Scientist: The target is a pentatricopeptide repeat-containing protein from Phaseolus angularis: MSNKQKIHLHCHSRPPSPDHDNVHNSVSQFRSMFHMRPLPSIYQFGQILGSLTRMKHYSTTTSLFKQMELKGIQSNLVILNIVIYCFWSLS

The starting binder is a nanobody, numbered sequentially along its chain: QVQLQESGGGLVQPGGSLRLSCSASGSISSILLMGWYRQALGKQRELVANILDSGRTIYIDSVKGRFTISRDNAKNMVYLQMNSLKPEDTAVYFCNALSDDEGGPYGFSHYWGQGTQVTVSS

Here is the predicted structure of the unmutated complex.
Amino acid sequence: MSNKQKIHLHCHSRPPSPDHDNVHNSVSQFRSMFHMRPLPSIYQFGQILGSLTRMKHYSTTTSLFKQMELKGIQSNLVILNIVIYCFWSLS
Amino acid sequence: QVQLQESGGGLVQPGGSLRLSCSASGSISSILLMGWYRQALGKQRELVANILDSGRTIYIDSVKGRFTISRDNAKNMVYLQMNSLKPEDTAVYFCNALSDDEGGPYGFSHYWGQGTQVTVSS
């Protein structure tokens, strides 16, 4: 008597890509924050914009900042300088 | 850490010129941009000009053609040449730097000088 049940090894399809997954998650988090009530603090928005800038995702950062402005969320001077750096790094 | 020190402010007649200087010291290789902001009495601090580590310069519309930002890398100096000055340019001018510093707010550090007064008055 033999039990010949094969054990399927759990295979990950691929290791996570930290840069790609971090950007996608950061954008999703940022955009979901527009729907929160009360709105998150400017510090929470700035943390995501700063992280994307350090990862050199300049166009993503400027796009999210424009969306933040369209929603009427008031920025600060530190975020402004980060976004200026991103915008002019693209050109 | 970065330390900024301004000089060159003063009293000038309309149409006159001033040159502001900003000395940077410390961890200056991490600086991504430097520039000048100004704050008029009763107003919020506003951008005037920036110069990026790439050498690219940025100006607000009201100063284009009159103000020139430049730097001297050998001296670690940033300058603001202000020509054709108008009474509306009267403000305290602040040197500013953004540096790549993981310990700072949002992963960056933001440094200010003490400010230098520019007064344009007849």

Colleague: All structures and effects here come from a prediction model, and real binding may differ.

Scientist: Take L98F+Y106G, in the binder's CDR3. L98 rests against target N81 and I82. Y106 touches target Y43, G46, Q47, V78, I79 and I82 and hydrogen-bonds to N76. Does this mutant bind more or less avidly?

Colleague: Far less avidly, the model suggests. It cannot settle on a binding arrangement. Glycine removes a widely connected ring and loosens the loop, a plausible cause, though the two mutations aren't separated here.

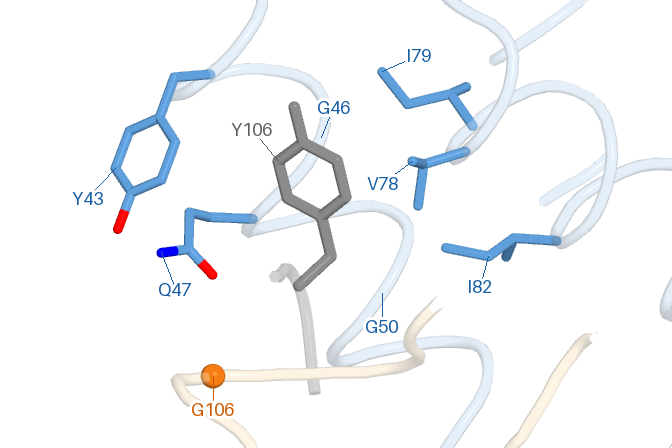
Y106G overlaid on the template's pose near target Y43, Q47, V78 and I82, with the old side chain gray, the new residue orange and the target blue. These views use one predicted model apiece and draw its polar contacts as dashes; the discussion ignores those that don't recur across predictions.

Scientist: CDR3's E102 lies against target R54 and forms a salt bridge with it. Is E102W expected to increase affinity?

Colleague: No change is expected. Tryptophan still contacts R54, while binder D100 trades its own salt bridge for a backbone hydrogen bond. A charge at 102 seems dispensable.

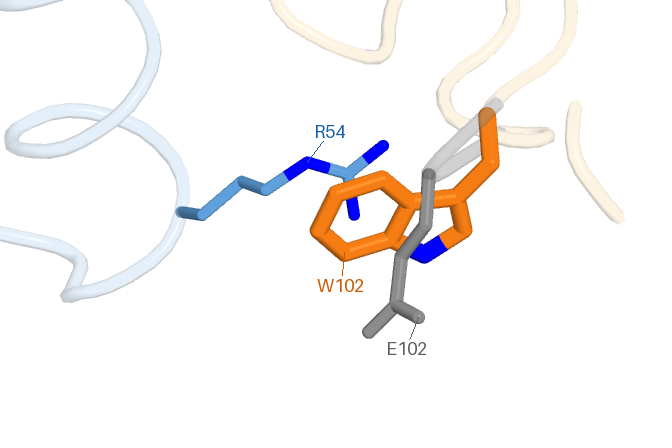
E102W beside target R54.

Scientist: R56, in CDR2, leans on target W88. Would R56S make a poorer binder?

Colleague: Yes, a poorer one is predicted. Serine hardly reaches W88, and is probably too short to cover the indole ring as arginine does.

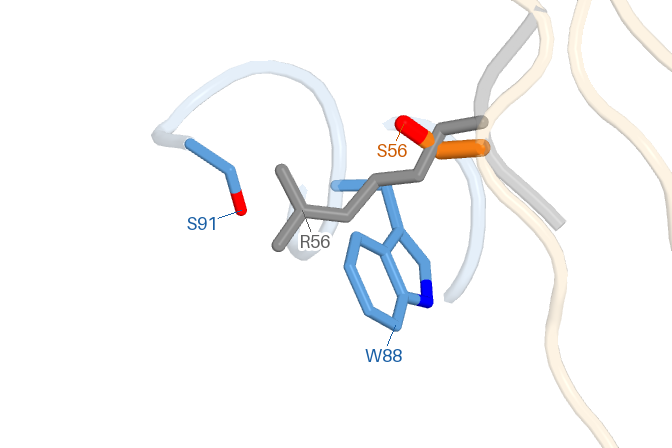
R56S with target W88 and S91.

Scientist: CDR2's L52 touches target Y85 and W88, and L98 touches N81 and I82. After L52N+L98F, is binding more or less avid?

Colleague: More avid, by prediction, so this becomes the template. N52 keeps only W88, and F98 keeps both partners. Binder L33 gains target I84 and W88, and binder L47 gains L80. The binder may sit better along that helix, though neither mutation can take sole credit. F98 is evidently tolerable, which points to Y106G for the earlier loss.

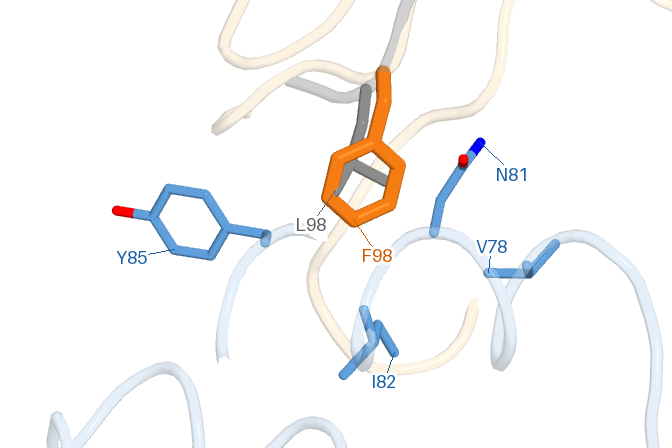
L98F among target V78, N81, I82 and Y85.

Scientist: T57, in CDR2, only grazes target W88. Should T57N raise affinity?

Colleague: No change is expected. Asparagine is just as peripheral, so the swap probably has little to act on.

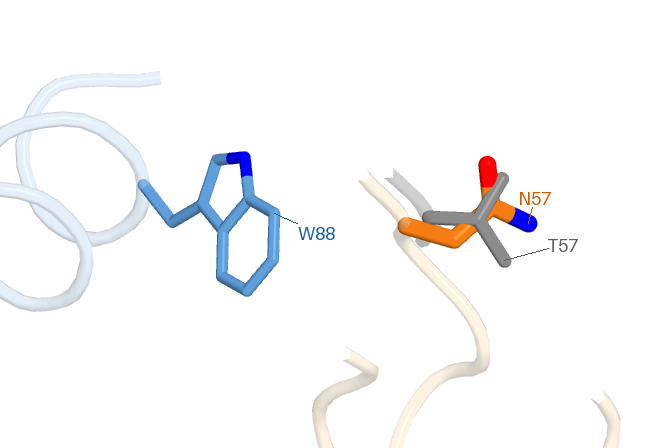
T57N near target W88.

Scientist: CDR1's L32 sits against target Y85. Suppose it were L32M. Is that a poorer binder?

Colleague: Yes, a far poorer one in the model. Methionine still meets Y85, but a hydrogen bond from binder R56 to target S91 disappears. Leucine's shape may fit better, though the contacts hardly explain so large a drop.

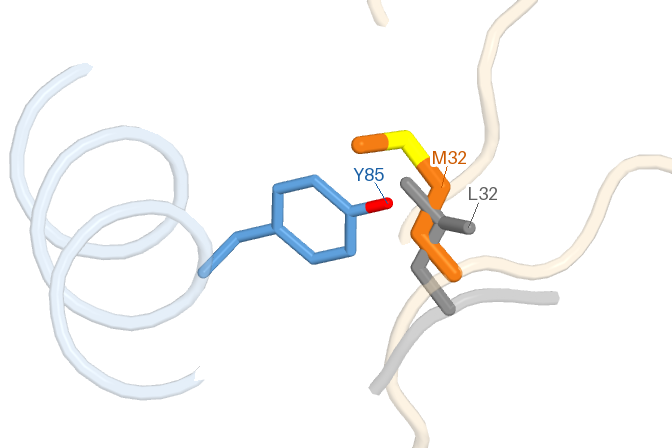
L32M against target Y85.

Scientist: CDR2's I51 just brushes target W88. Does I51F bind more or less avidly?

Colleague: Less avidly, the prediction says. Phenylalanine finds no lasting contact. Binder H110 gains contacts, but L47 loses target L80 and N50 loses W88. This position usually faces the nanobody's core, so extra bulk may shift the binding face.

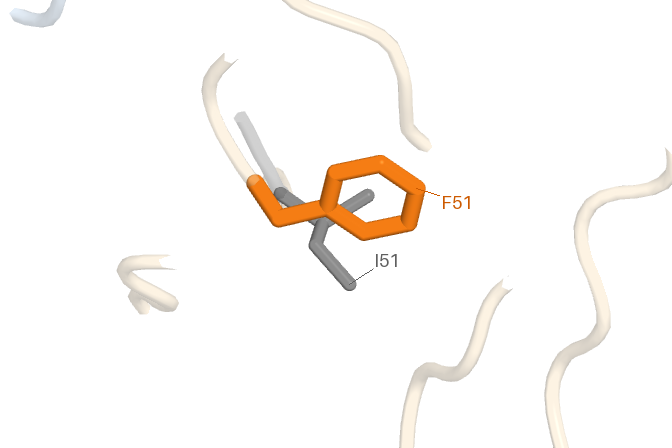
I51F, with the template overlaid on the mutant's pose and no target residue close enough to show.

Scientist: CDR3's H110 touches target V78 and N81, hydrogen-bonding to the latter. Is H110Q expected to increase affinity?

Colleague: Yes, an increase is expected, and the template now carries Q110. It keeps the V78 contact and the hydrogen bond while packing less against N81. A flexible amide may make that bond more comfortably than a ring, but no added contact explains the gain.

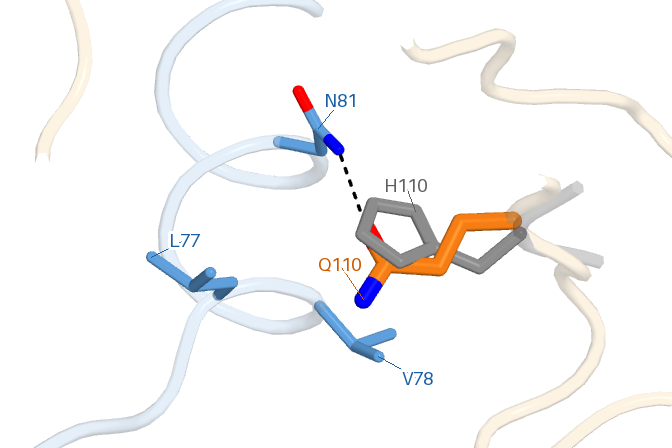
H110Q with target L77, V78 and N81.

Scientist: D100, in CDR3, forms a salt bridge with target R54. Would D100I leave a poorer binder?

Colleague: Yes, a poorer one is predicted. Isoleucine makes no stable contact, and binder G107 loses its backbone hydrogen bond to R54. Aspartate probably helps hold the loop and that arginine together.

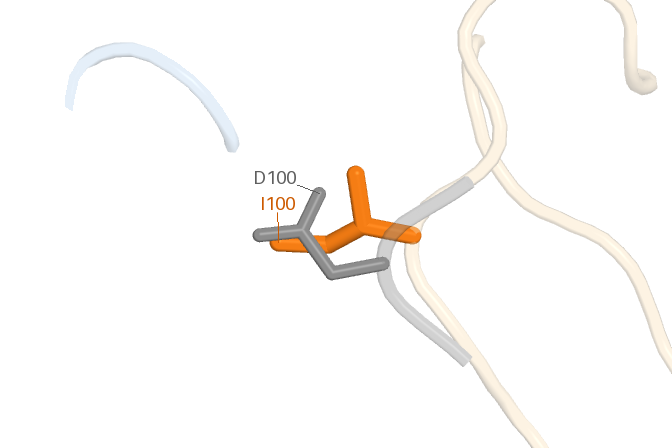
D100I, with the template overlaid on the mutant's pose and no target residue within drawing range.

Scientist: With L32 on target Y85 and T57 at the fringe of W88, does L32I+T57Y bind more or less avidly?

Colleague: Less avidly, the model indicates. The contacts look unchanged and offer no explanation. Given L32M, I suspect position 32 is particular about shape, but the tyrosine could also be responsible.

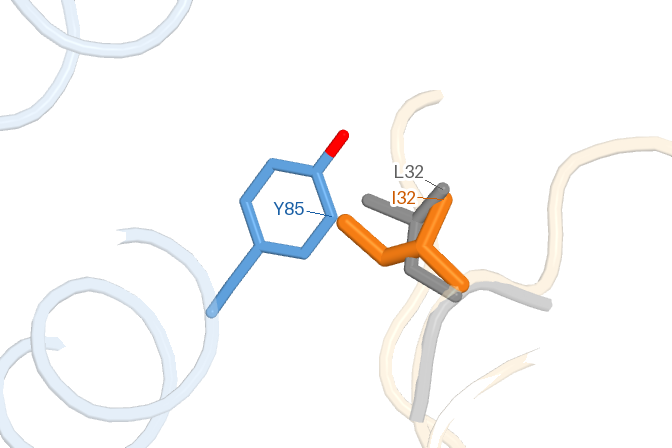
L32I against target Y85.

Scientist: CDR3's P105 barely reaches target Y43 and V78. Should P105L increase affinity?

Colleague: Yes, an increase is expected, and L105 joins the template. Leucine settles against Y43, probably burying more of that ring. The gain comes even though binder E102 loses its salt bridge to R54.

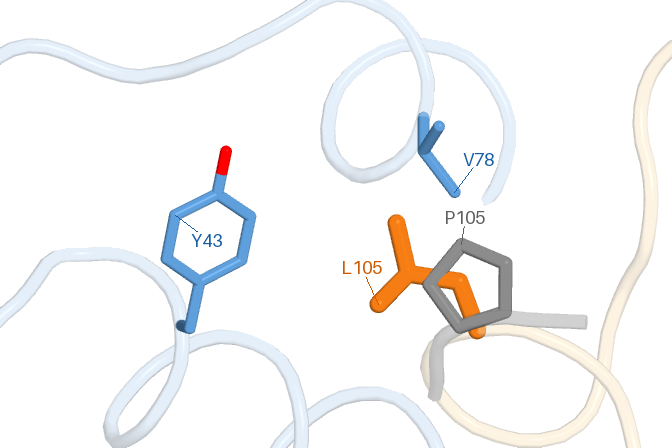
P105L with target Y43 and V78.

Scientist: R56 covers target W88 and hydrogen-bonds to S91, while E102 still touches R54. Would R56K+E102P be a poorer binder?

Colleague: No, it is predicted to be about as good. Lysine keeps W88 without the S91 bond, proline keeps R54, and binder N52 picks up W88. Both may be mild changes, or they may offset each other.

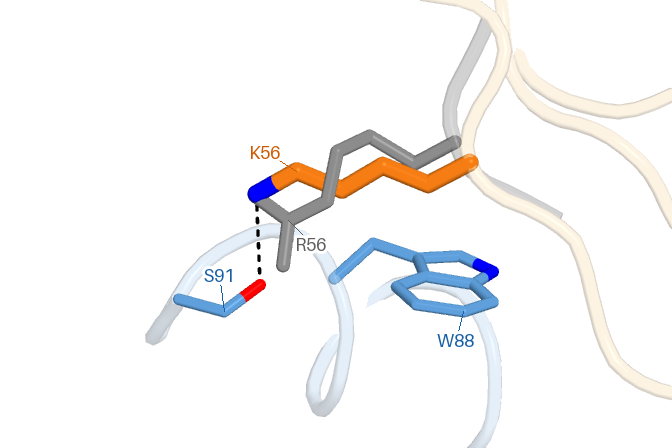
R56K with target W88 and S91.

Scientist: L105 rests on target Y43, and CDR3's F108 on G50, T53, R54 and I82. After L105P+F108L, is binding more or less avid?

Colleague: Far less avid in the model. Proline has no steady contact, L108 misses G50, and binder Y106 loses I79. Restoring proline undoes an earlier gain, and leucine probably adds to the cost by failing to fill the space over the target's glycine, though F108L isn't seen alone.

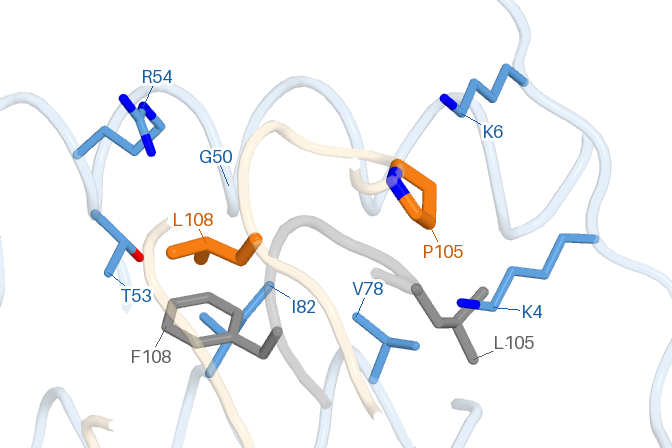
L105P+F108L near target G50, T53, R54, V78 and I82.

Scientist: Is E102P alone, at the contact with target R54, expected to increase affinity?

Colleague: No change is expected. Proline touches R54, as glutamate and tryptophan do, so this position seems to ask little of its side chain.

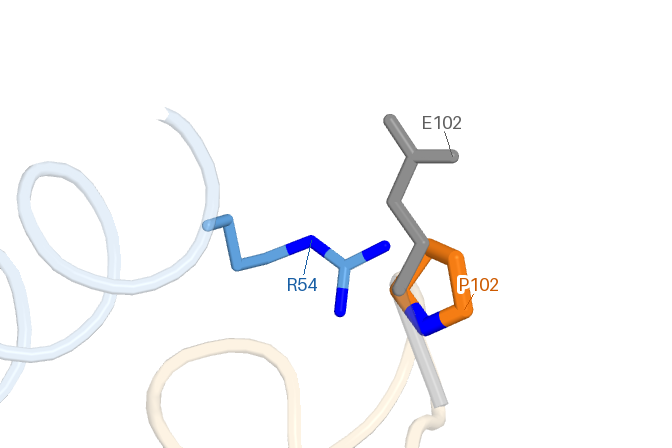
E102P beside target R54.

Scientist: Y106 spans target Y43, G46, Q47, V78, I79 and I82, with its hydrogen bond to N76. Would Y106N make a poorer binder?

Colleague: Yes, a far poorer one is predicted. Asparagine loses all of those and touches G50 and S51 instead, while binder L105 moves onto G46 and Q47. Like glycine, it is probably too small to fill the space between the target's helices.

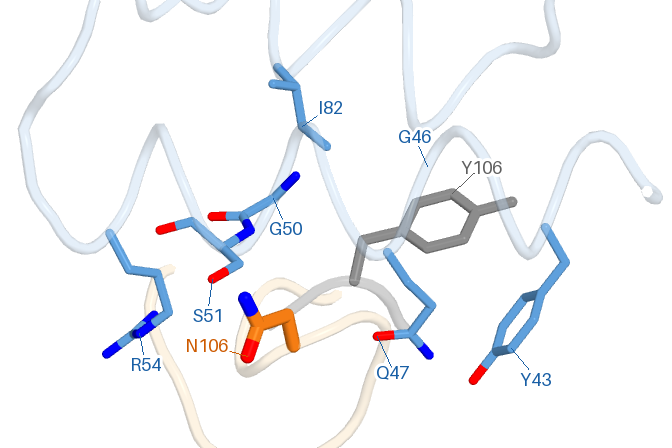
Y106N among target Y43, G46, Q47, G50, S51 and I82.

Scientist: And R56K alone, where arginine meets target W88 and S91? More or less avid?

Colleague: Apparently neither; modelled binding is about the same. Lysine gives up the S91 bond but stays on W88. Together with R56S, that suggests covering the ring matters more than the hydrogen bond.

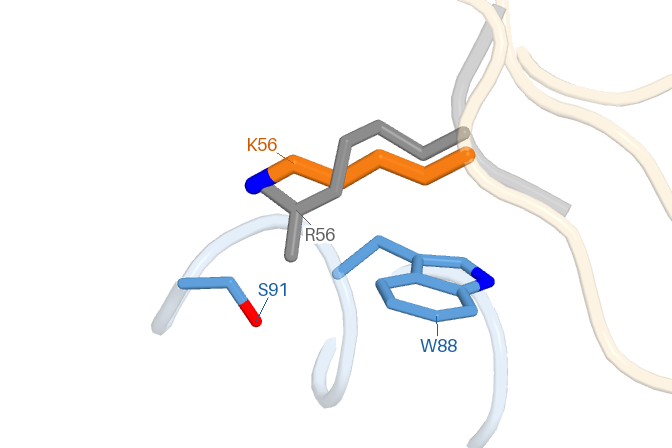
R56K beside target W88 and S91.

Scientist: Which design comes out best overall?

Colleague: The template carrying L52N+L98F+P105L+H110Q. It is predicted to bind far better than the starting nanobody, with moderate confidence in the interface. Its sequence is: QVQLQESGGGLVQPGGSLRLSCSASGSISSILLMGWYRQALGKQRELVANINDSGRTIYIDSVKGRFTISRDNAKNMVYLQMNSLKPEDTAVYFCNAFSDDEGGLYGFSQYWGQGTQVTVSS

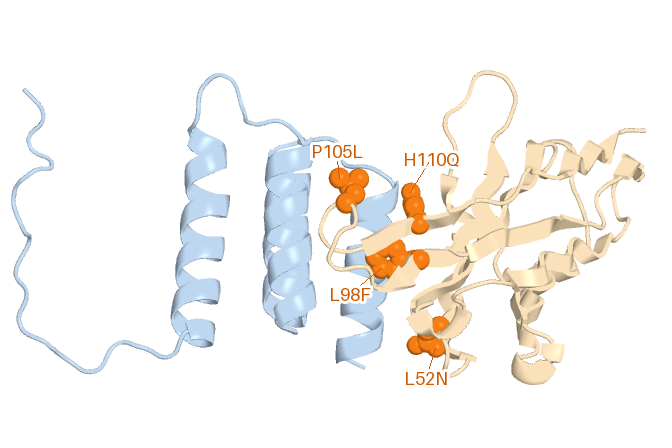
The final complex, with the target pale blue, the binder pale orange and side chains that differ from the start as orange spheres.

Scientist: So what does this target want from a binder?

Colleague: The predictions favor large CDR3 side chains against its helices: tyrosine at 106 between target Y43 and I82, leucine at 105 on Y43 and, less certainly, phenylalanine at 108 over G50. Target N81 takes hydrogen bonds from binder Y37, N50, N96 and Q110, with glutamine preferred to histidine at 110. F98 packs beside it and is favored in combination with N52.

Around that core, the model prefers aspartate at 100 for target R54, leucine at 32 for Y85, and a long, positively charged side chain at 56 for W88. Binder position 102 is permissive, and 57 accepts asparagine. Avoid shrinking 106 or 56, replacing L32, adding bulk at 51 or putting a hydrophobic residue such as isoleucine at 100.